# Mutations in a minibinder against peptide deformylase

The target is a bacterial peptide deformylase.

Target sequence: MGKPFLLTIVTDGHPSLRKVAKKVVETEIRQPAFQQLIDDMFHTMYEAPGIGLAAPQVDVSKRLIVVDLQDEESEPYVFINPKITDGEGEVVSLEGCLSVPGMVGDVQRFAKVTMSGLDRHGRRRRVNATGLLARCFQHELDHLNGVLYTDKATNVRPAESEAEQAAADEGGVAYDRRVDAQSAVR

Starting minibinder sequence: MIFIFFIFYELYGNLNPEEKKAFKKLYSLYKQGKYKEALEVLEGIDNEDAKPDKQRLENMFKRKLK

This is the structural model for those sequences.
């Protein structure tokens, strides 16, 4: 098979999202079917679009994640049997998930993490991550443990209503942005 | 796992009021599937705090145009 397939992303309510994913046996990594799954997951992530995807989200109960932040300084990552071996600091940021469509929420994460696991060739890899990468790694690892971001979030709310409110502020009368800021305090 | 609304929201949060006006046009063009026009609006936002999210959206839009 050479070319990737678009996989179906399952959404909240699907049992795959609540299971603890199974460890991948290292001899399985060399199999063409497993390499194809990795390519299919990247393709699915890019088409969605997203910056991270975990195998349970495509109904595969395996400890496999893919991440690509897609800015010019970033590289794509594959982690098989990942774990976070160190975590430091705190940040609260907005998160959303393709498996919880239309929603966002505020999630506290470690600001810095060290992720370890196997790469797509079965070689050990260790990455010290900060910023969005650290958040994405923690988010995707949670999927492998049956945890959705909504389990940890506060203020879970429709993403589209946030975007529509932002757009309406610009589309209304452009003057008096101070009133809008005071109204947000509510 | 993060989807494009998250990226739009992160971009918006880093914009000043003038740039937020351009965001409305950007988001509307994206919703219409006008990725080339959306890319042009996005490329006009010159904001260092928004640069990683801008680059991310640019790459996603360019992928749609392939």

All structures and binding outcomes described here came from computation, and none was measured.

## M1S and I4K

In the binder's N-terminal loop, M1 lay against target H139 and hydrogen-bonded through its backbone to target E140. I4, in helix 1, rested on target P49. With serine and lysine in their places, the design was predicted to bind about as tightly as the starting sequence, which remained the current lead.

S1 touched target L53 and L98 and formed hydrogen bonds with Q57, L98, H139, E140 and H143. K4 still met P49, presumably through the hydrocarbon part of its side chain. The richer hydrogen bonding brought no net benefit, perhaps because burying polar groups means stripping them of water.

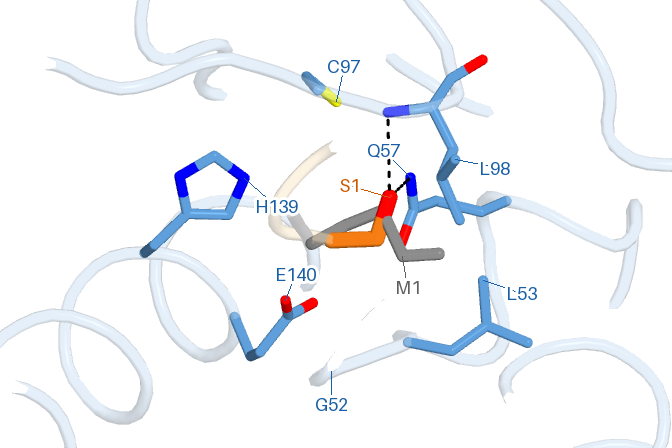
M1S is shown among target residues including L53, Q57, L98, H139 and E140, with the old side chain gray, the new one orange and the target blue. Dashes in these pictures mark polar contacts in a single prediction; some don't hold up in repeat predictions, and the text doesn't count them.

## I2A, I4L and P17I

Binder I2 grazed target P49, G50, I51 and G96, I4 sat against P49, and P17 in helix 2 only brushed E170. Mutating all three was expected to leave affinity essentially unchanged, and the design was set aside.

The binder settled into a different position. A2 made a backbone hydrogen bond with target G96 and lay along C97 and L98, while binder F3 gained contact with P49 and G50. L4 kept little hold on P49, and I17 had no lasting contact. The loop seemed to have exchanged one fit for a comparable one.

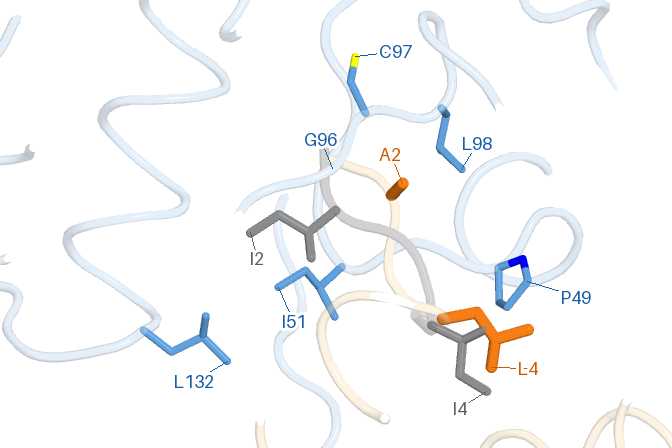
I2A and I4L are shown with target P49, I51, G96, C97, L98 and L132.

## Y27F

Y27, in binder helix 2, leaned on target A163. Removing its hydroxyl made no clear difference to predicted binding, so tyrosine stayed. F27 leaned on the neighboring target residue, E164, which suggested that the ring could rest on this surface without help from a hydroxyl.

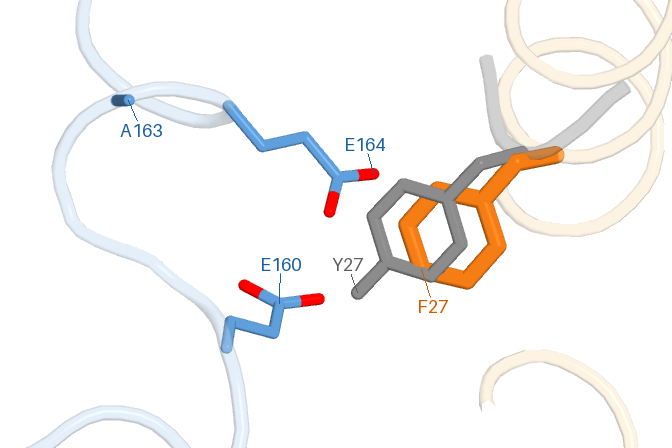
Y27F is shown beside target E160, A163 and E164.

## K24T

K24, also in helix 2, made glancing contact with target A167 and G171. The threonine design was predicted to bind much like the current lead and was not kept. T24 only skimmed target E170, so one marginal contact had apparently replaced another.

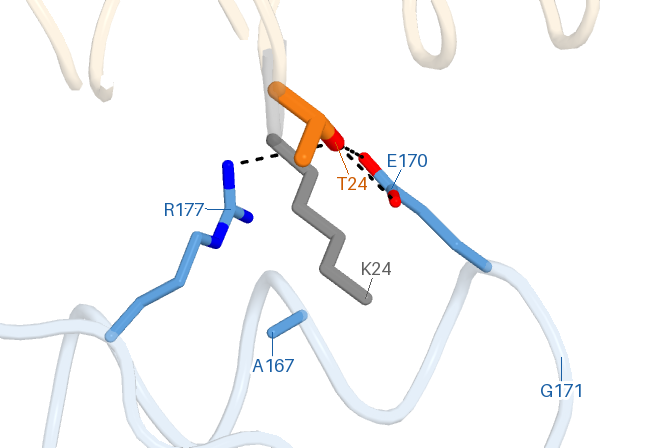
K24T is shown near target A167, E170, G171 and R177.

## G13Q and P52L

G13 in binder helix 1 had no persistent contact with the target, and P52 in helix 4 lightly touched target D71. Glutamine and leucine at these positions were expected to enhance affinity, and the design became the current lead.

Q13 made no regular contact either, but L52 lay against target D71 and E73. Salt bridges also appeared between binder E10 and target R135, and between binder K51 and target E72. Leucine offered a larger surface to the acidic target loop. Replacing glycine and proline may also have steadied the helices, since both tend to disfavor helical structure. The contribution of each mutation could not be separated.

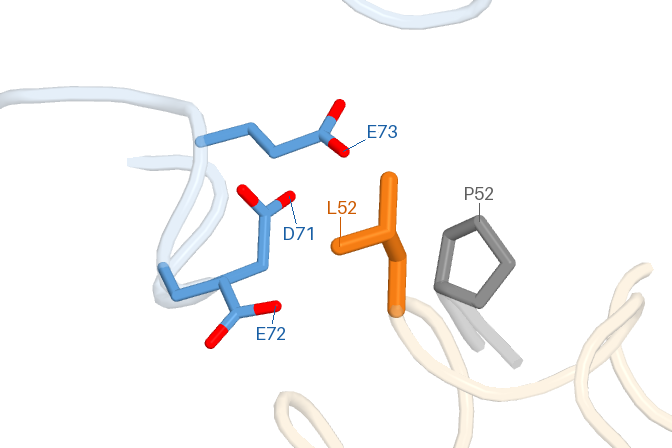
P52L is shown against target D71, E72 and E73.

## I2Q, Q55A and R63A

In the current lead, binder I2 touched target I51 and shared a backbone hydrogen bond with it. In helix 4, Q55 contacted target D71 and E72, hydrogen-bonding to both the backbone and side chain of E72, while R63 rested on target Y46. The triple mutant was predicted to bind far more weakly and was dropped.

No reliable placement on the target emerged, so its contacts could not be read. Putting a polar group at a hydrophobic contact while trimming helix 4 may have loosened separate parts of the interface at once, but no single mutation could be blamed.

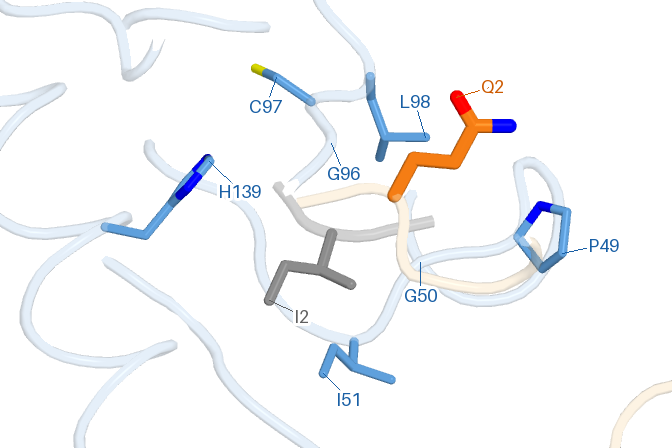
I2Q is shown with target residues including P49, I51, G96, L98 and H139.

## Q55G

Binder Q55, with its hydrogen bonds to target E72 and its contact with D71, was next changed alone to glycine. This mutation was expected to reduce affinity, and the current lead kept its glutamine.

G55 retained only a faint contact with target Q70. Binder I4 also lost a backbone hydrogen bond to target P49, although binder K31 gained a salt bridge with target E160. The likely cost was the missing side chain against the acidic loop, possibly compounded by glycine's flexibility within a helix.

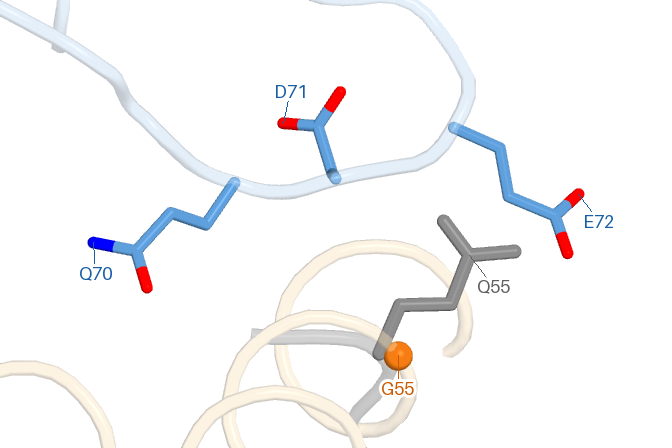
Q55G is shown beside target Q70, D71 and E72.

## R63N

Near the binder's C-terminus, R63 lay against target Y46. With asparagine there, predicted binding held roughly level, and the current lead stood. N63 hydrogen-bonded to the backbone of Y46. A short amide could apparently stand in for the long side chain, so a positive charge did not seem essential here.

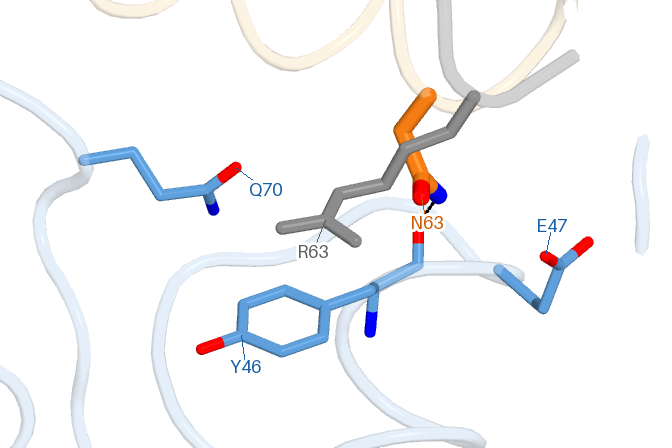
R63N is shown with target Y46, E47 and Q70.

## I2Y and F6A

Binder I2 was held against target I51 by packing and a backbone hydrogen bond, while F6 in helix 1 covered target L94 and L132. The design with tyrosine at 2 and alanine at 6 was predicted to bind more tightly and took over as the current lead.

Y2 contacted target I51, E95, L132, C136 and H139, and its backbone hydrogen-bonded to I51, G52 and E140. A6 had only slight contact with L94. Binder M1 moved toward target M45, A48 and G50. Because Y2 took over the L132 contact from F6, shrinking one side chain may have made room for the other to fill a largely hydrophobic pocket. Neither mutation was tested alone.

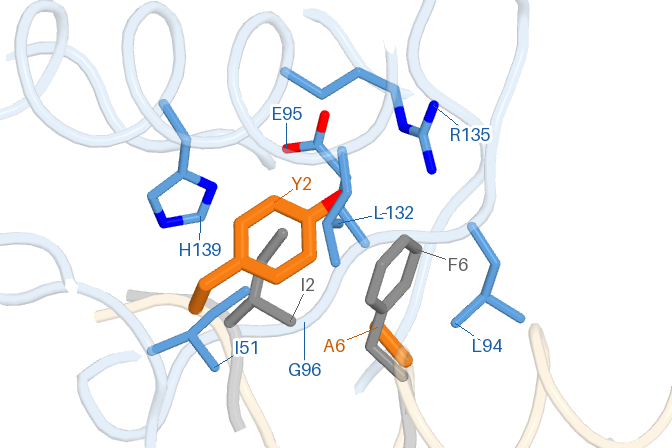
I2Y and F6A are shown among target residues including I51, L94, E95, L132 and H139.

## M1I and Q55E

Binder M1 now touched target M45, A48, G50, L53 and L98, with its backbone hydrogen-bonded to Q57, H139 and H143. Q55 still engaged target D71 and E72. Introducing isoleucine and glutamate gave a design predicted to bind more weakly, and neither was carried forward.

I1 kept the L53 and L98 contacts but left M45, A48 and G50. E55 preserved the hydrogen bond to the backbone of E72 but lost the one to its side chain, and the salt bridge from binder K51 to E72 disappeared. Repulsion between glutamate and the acidic loop was a plausible cause, though the branched isoleucine may also have contributed.

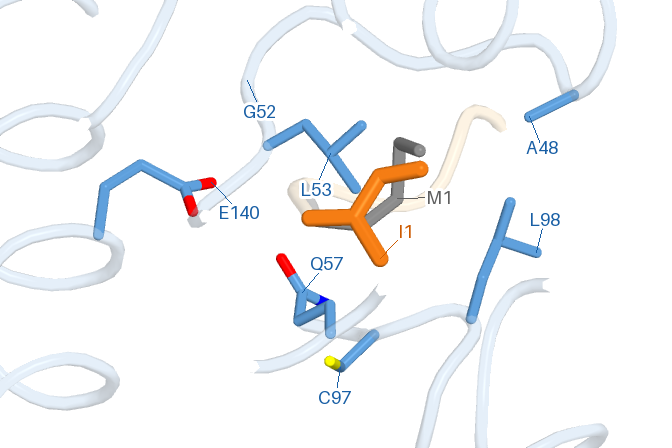
M1I is shown with target residues including A48, L53, Q57, L98 and E140.

## M1L and Y30I

Binder M1, nestled among target residues including M45, L53 and L98, became leucine. Y30 in helix 2, which just reached target P49, became isoleucine. Together the mutations were expected to reduce affinity sharply, so the current lead was retained.

L1 made backbone hydrogen bonds to target G52 and E140 but lacked methionine's packing, and I30 had no consistent contact. Binder Y2 lost its hydrogen bonds to target I51 and E140, and binder F5 lost contact with target L94. A branched side chain may have seated the N-terminus poorly, although an effect of Y30I on the binder's fold could not be excluded.

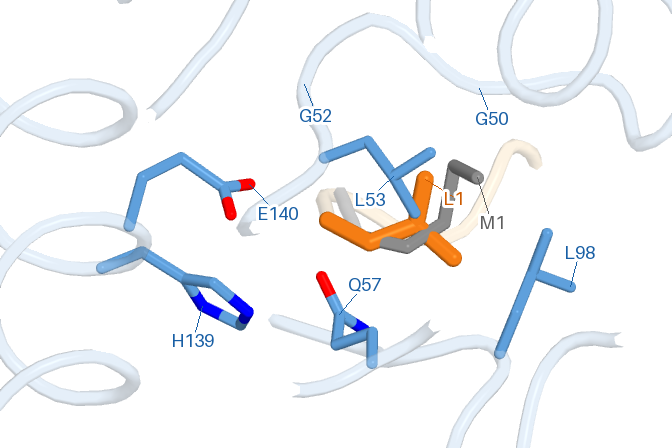
M1L is shown with target residues including G52, L53, L98, H139 and E140.

## Y12R

Y12, in binder helix 1, rested on target A166 and hydrogen-bonded to D169. Arginine was expected neither to enhance nor to reduce affinity appreciably, and it was not adopted. R12 kept the A166 contact and hydrogen-bonded to that residue's backbone instead of to D169, probably an even trade.

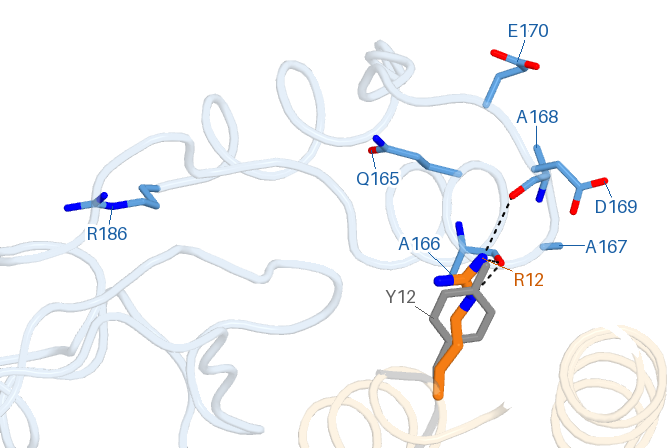
Y12R is shown near target residues including A166, D169 and E170.

## D49E

D49, in a binder loop, had no sustained contact with the target. Lengthening it to glutamate produced a design predicted to bind more tightly, which became the current lead.

E49 did not engage the target either. Elsewhere, binder F3 gained contact with target A159 and binder A6 with target E95, while M1 and Y2 lost some backbone hydrogen bonds. These contacts did not explain the improvement, which may have been indirect.

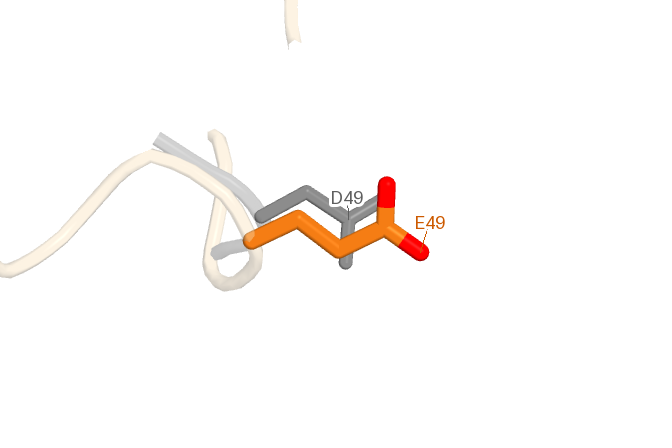
D49E is shown with no target residue close enough to be drawn.

## M1S and K20R

In the current lead, binder M1 touched target G52 and L53 and hydrogen-bonded through its backbone to H139 and E140. K20 in helix 2 brushed target E170. Serine and arginine left predicted affinity about where it was, and the design was passed over.

S1 rebuilt the hydrogen-bond network seen earlier, while R20 found no stable partner. Serine again looked like an acceptable substitute for methionine, with no evident advantage.

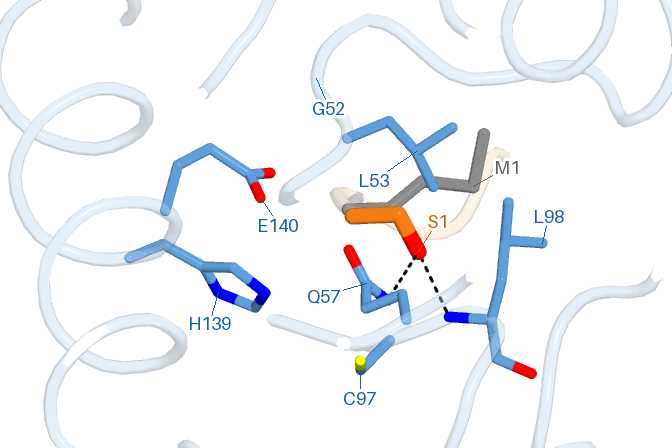
M1S is shown among target residues including L53, Q57, L98, H139 and E140.

## M1S, F3G and K51R

Binder M1 lay against target G52 and L53. F3 contacted target G96, C97 and A159 and shared a backbone hydrogen bond with G96, while K51 in helix 4 formed a salt bridge with target E72. Serine, glycine and arginine together were expected to enhance affinity, and all three entered the current lead.

S1 made its familiar hydrogen bonds, G3 kept the backbone bond to G96, and R51 bridged both target E72 and E73. Arginine's broad charged group suited the adjacent carboxylates, and glycine may have let the loop settle more easily. Since the earlier serine designs had been neutral, the gain probably involved F3G, K51R or their combination with S1.

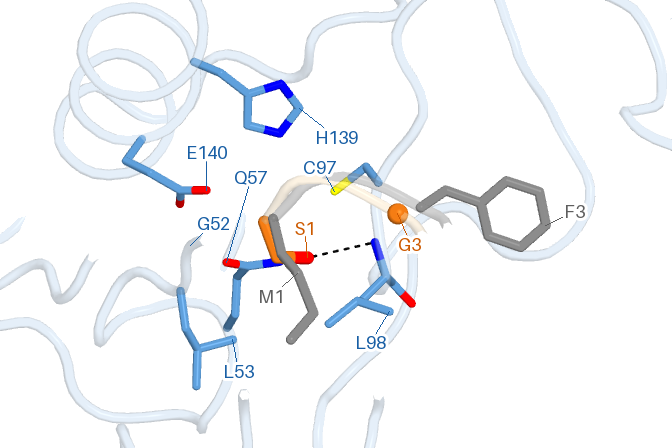
M1S and F3G are shown with target residues including L53, Q57, C97, L98 and H139.

## E10Q and L52P

Binder E10 in helix 1 touched target L132 and formed a salt bridge with R135, and L52 lay against target D71 and E73. With glutamine at 10 and proline restored at 52, the design was predicted to bind more weakly and was not taken forward.

Q10 offered R135 only a neutral hydrogen bond, P52 no longer reached E73, and binder I7 lost contact with target I51. New contacts, including binder Y9 with target E162, apparently did not compensate. The lost charge pair, the proline, or both could have been responsible.

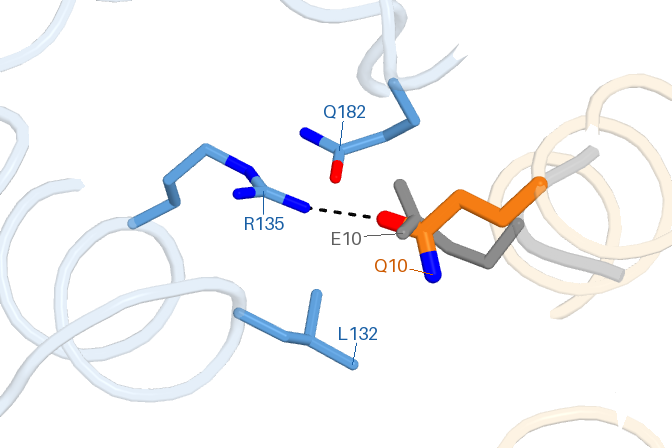
E10Q is shown with target L132, R135 and Q182.

## The final design

The best design carried M1S, I2Y, F3G, F6A, G13Q, D49E, K51R and P52L. It was predicted to bind far more tightly than the starting minibinder, with a confidently modelled interface.

Final sequence: SYGIFAIFYELYQNLNPEEKKAFKKLYSLYKQGKYKEALEVLEGIDNEEARLDKQRLENMFKRKLK

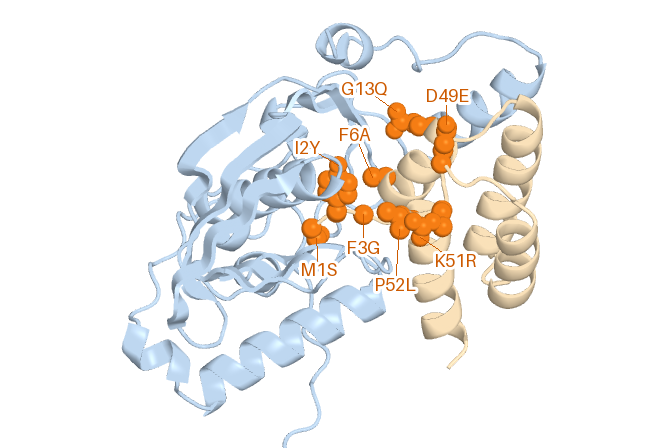
The whole final complex is shown with the target pale blue, the binder pale orange and the side chains that differ from the start as orange spheres.

## What the predictions favor

The predictions favored a binder N-terminus seated against target Q57, H139, E140 and H143. Serine or methionine suited position 1, whereas isoleucine and leucine appeared only in designs predicted to bind more weakly, each with a second mutation. Tyrosine at 2, paired with alanine at 6, filled the pocket lined by target I51, L132 and C136. Position 3 could keep its backbone bond to target G96 with just glycine.

Along helix 1, binder I4, F5, I7 and Y9 supplied hydrophobic contacts around target P49, I51 and L94, and the favored glutamate at 10 paired with target R135. Helix 4 met the acidic target loop from D71 to E73 with arginine at 51, leucine at 52, glutamine at 55 and the unvaried R56. Binder positions 12, 20, 24, 27 and 63 tolerated the substitutions tried, and glutamate at 49 was preferred for reasons that stayed unclear.

The clearest thing to avoid was glycine at 55. With less certainty, because they came in combinations, the predictions also argued against alanine or glutamate at 55, glutamine at 2, isoleucine at 30, a return to proline at 52 and the loss of the negative charge at 10.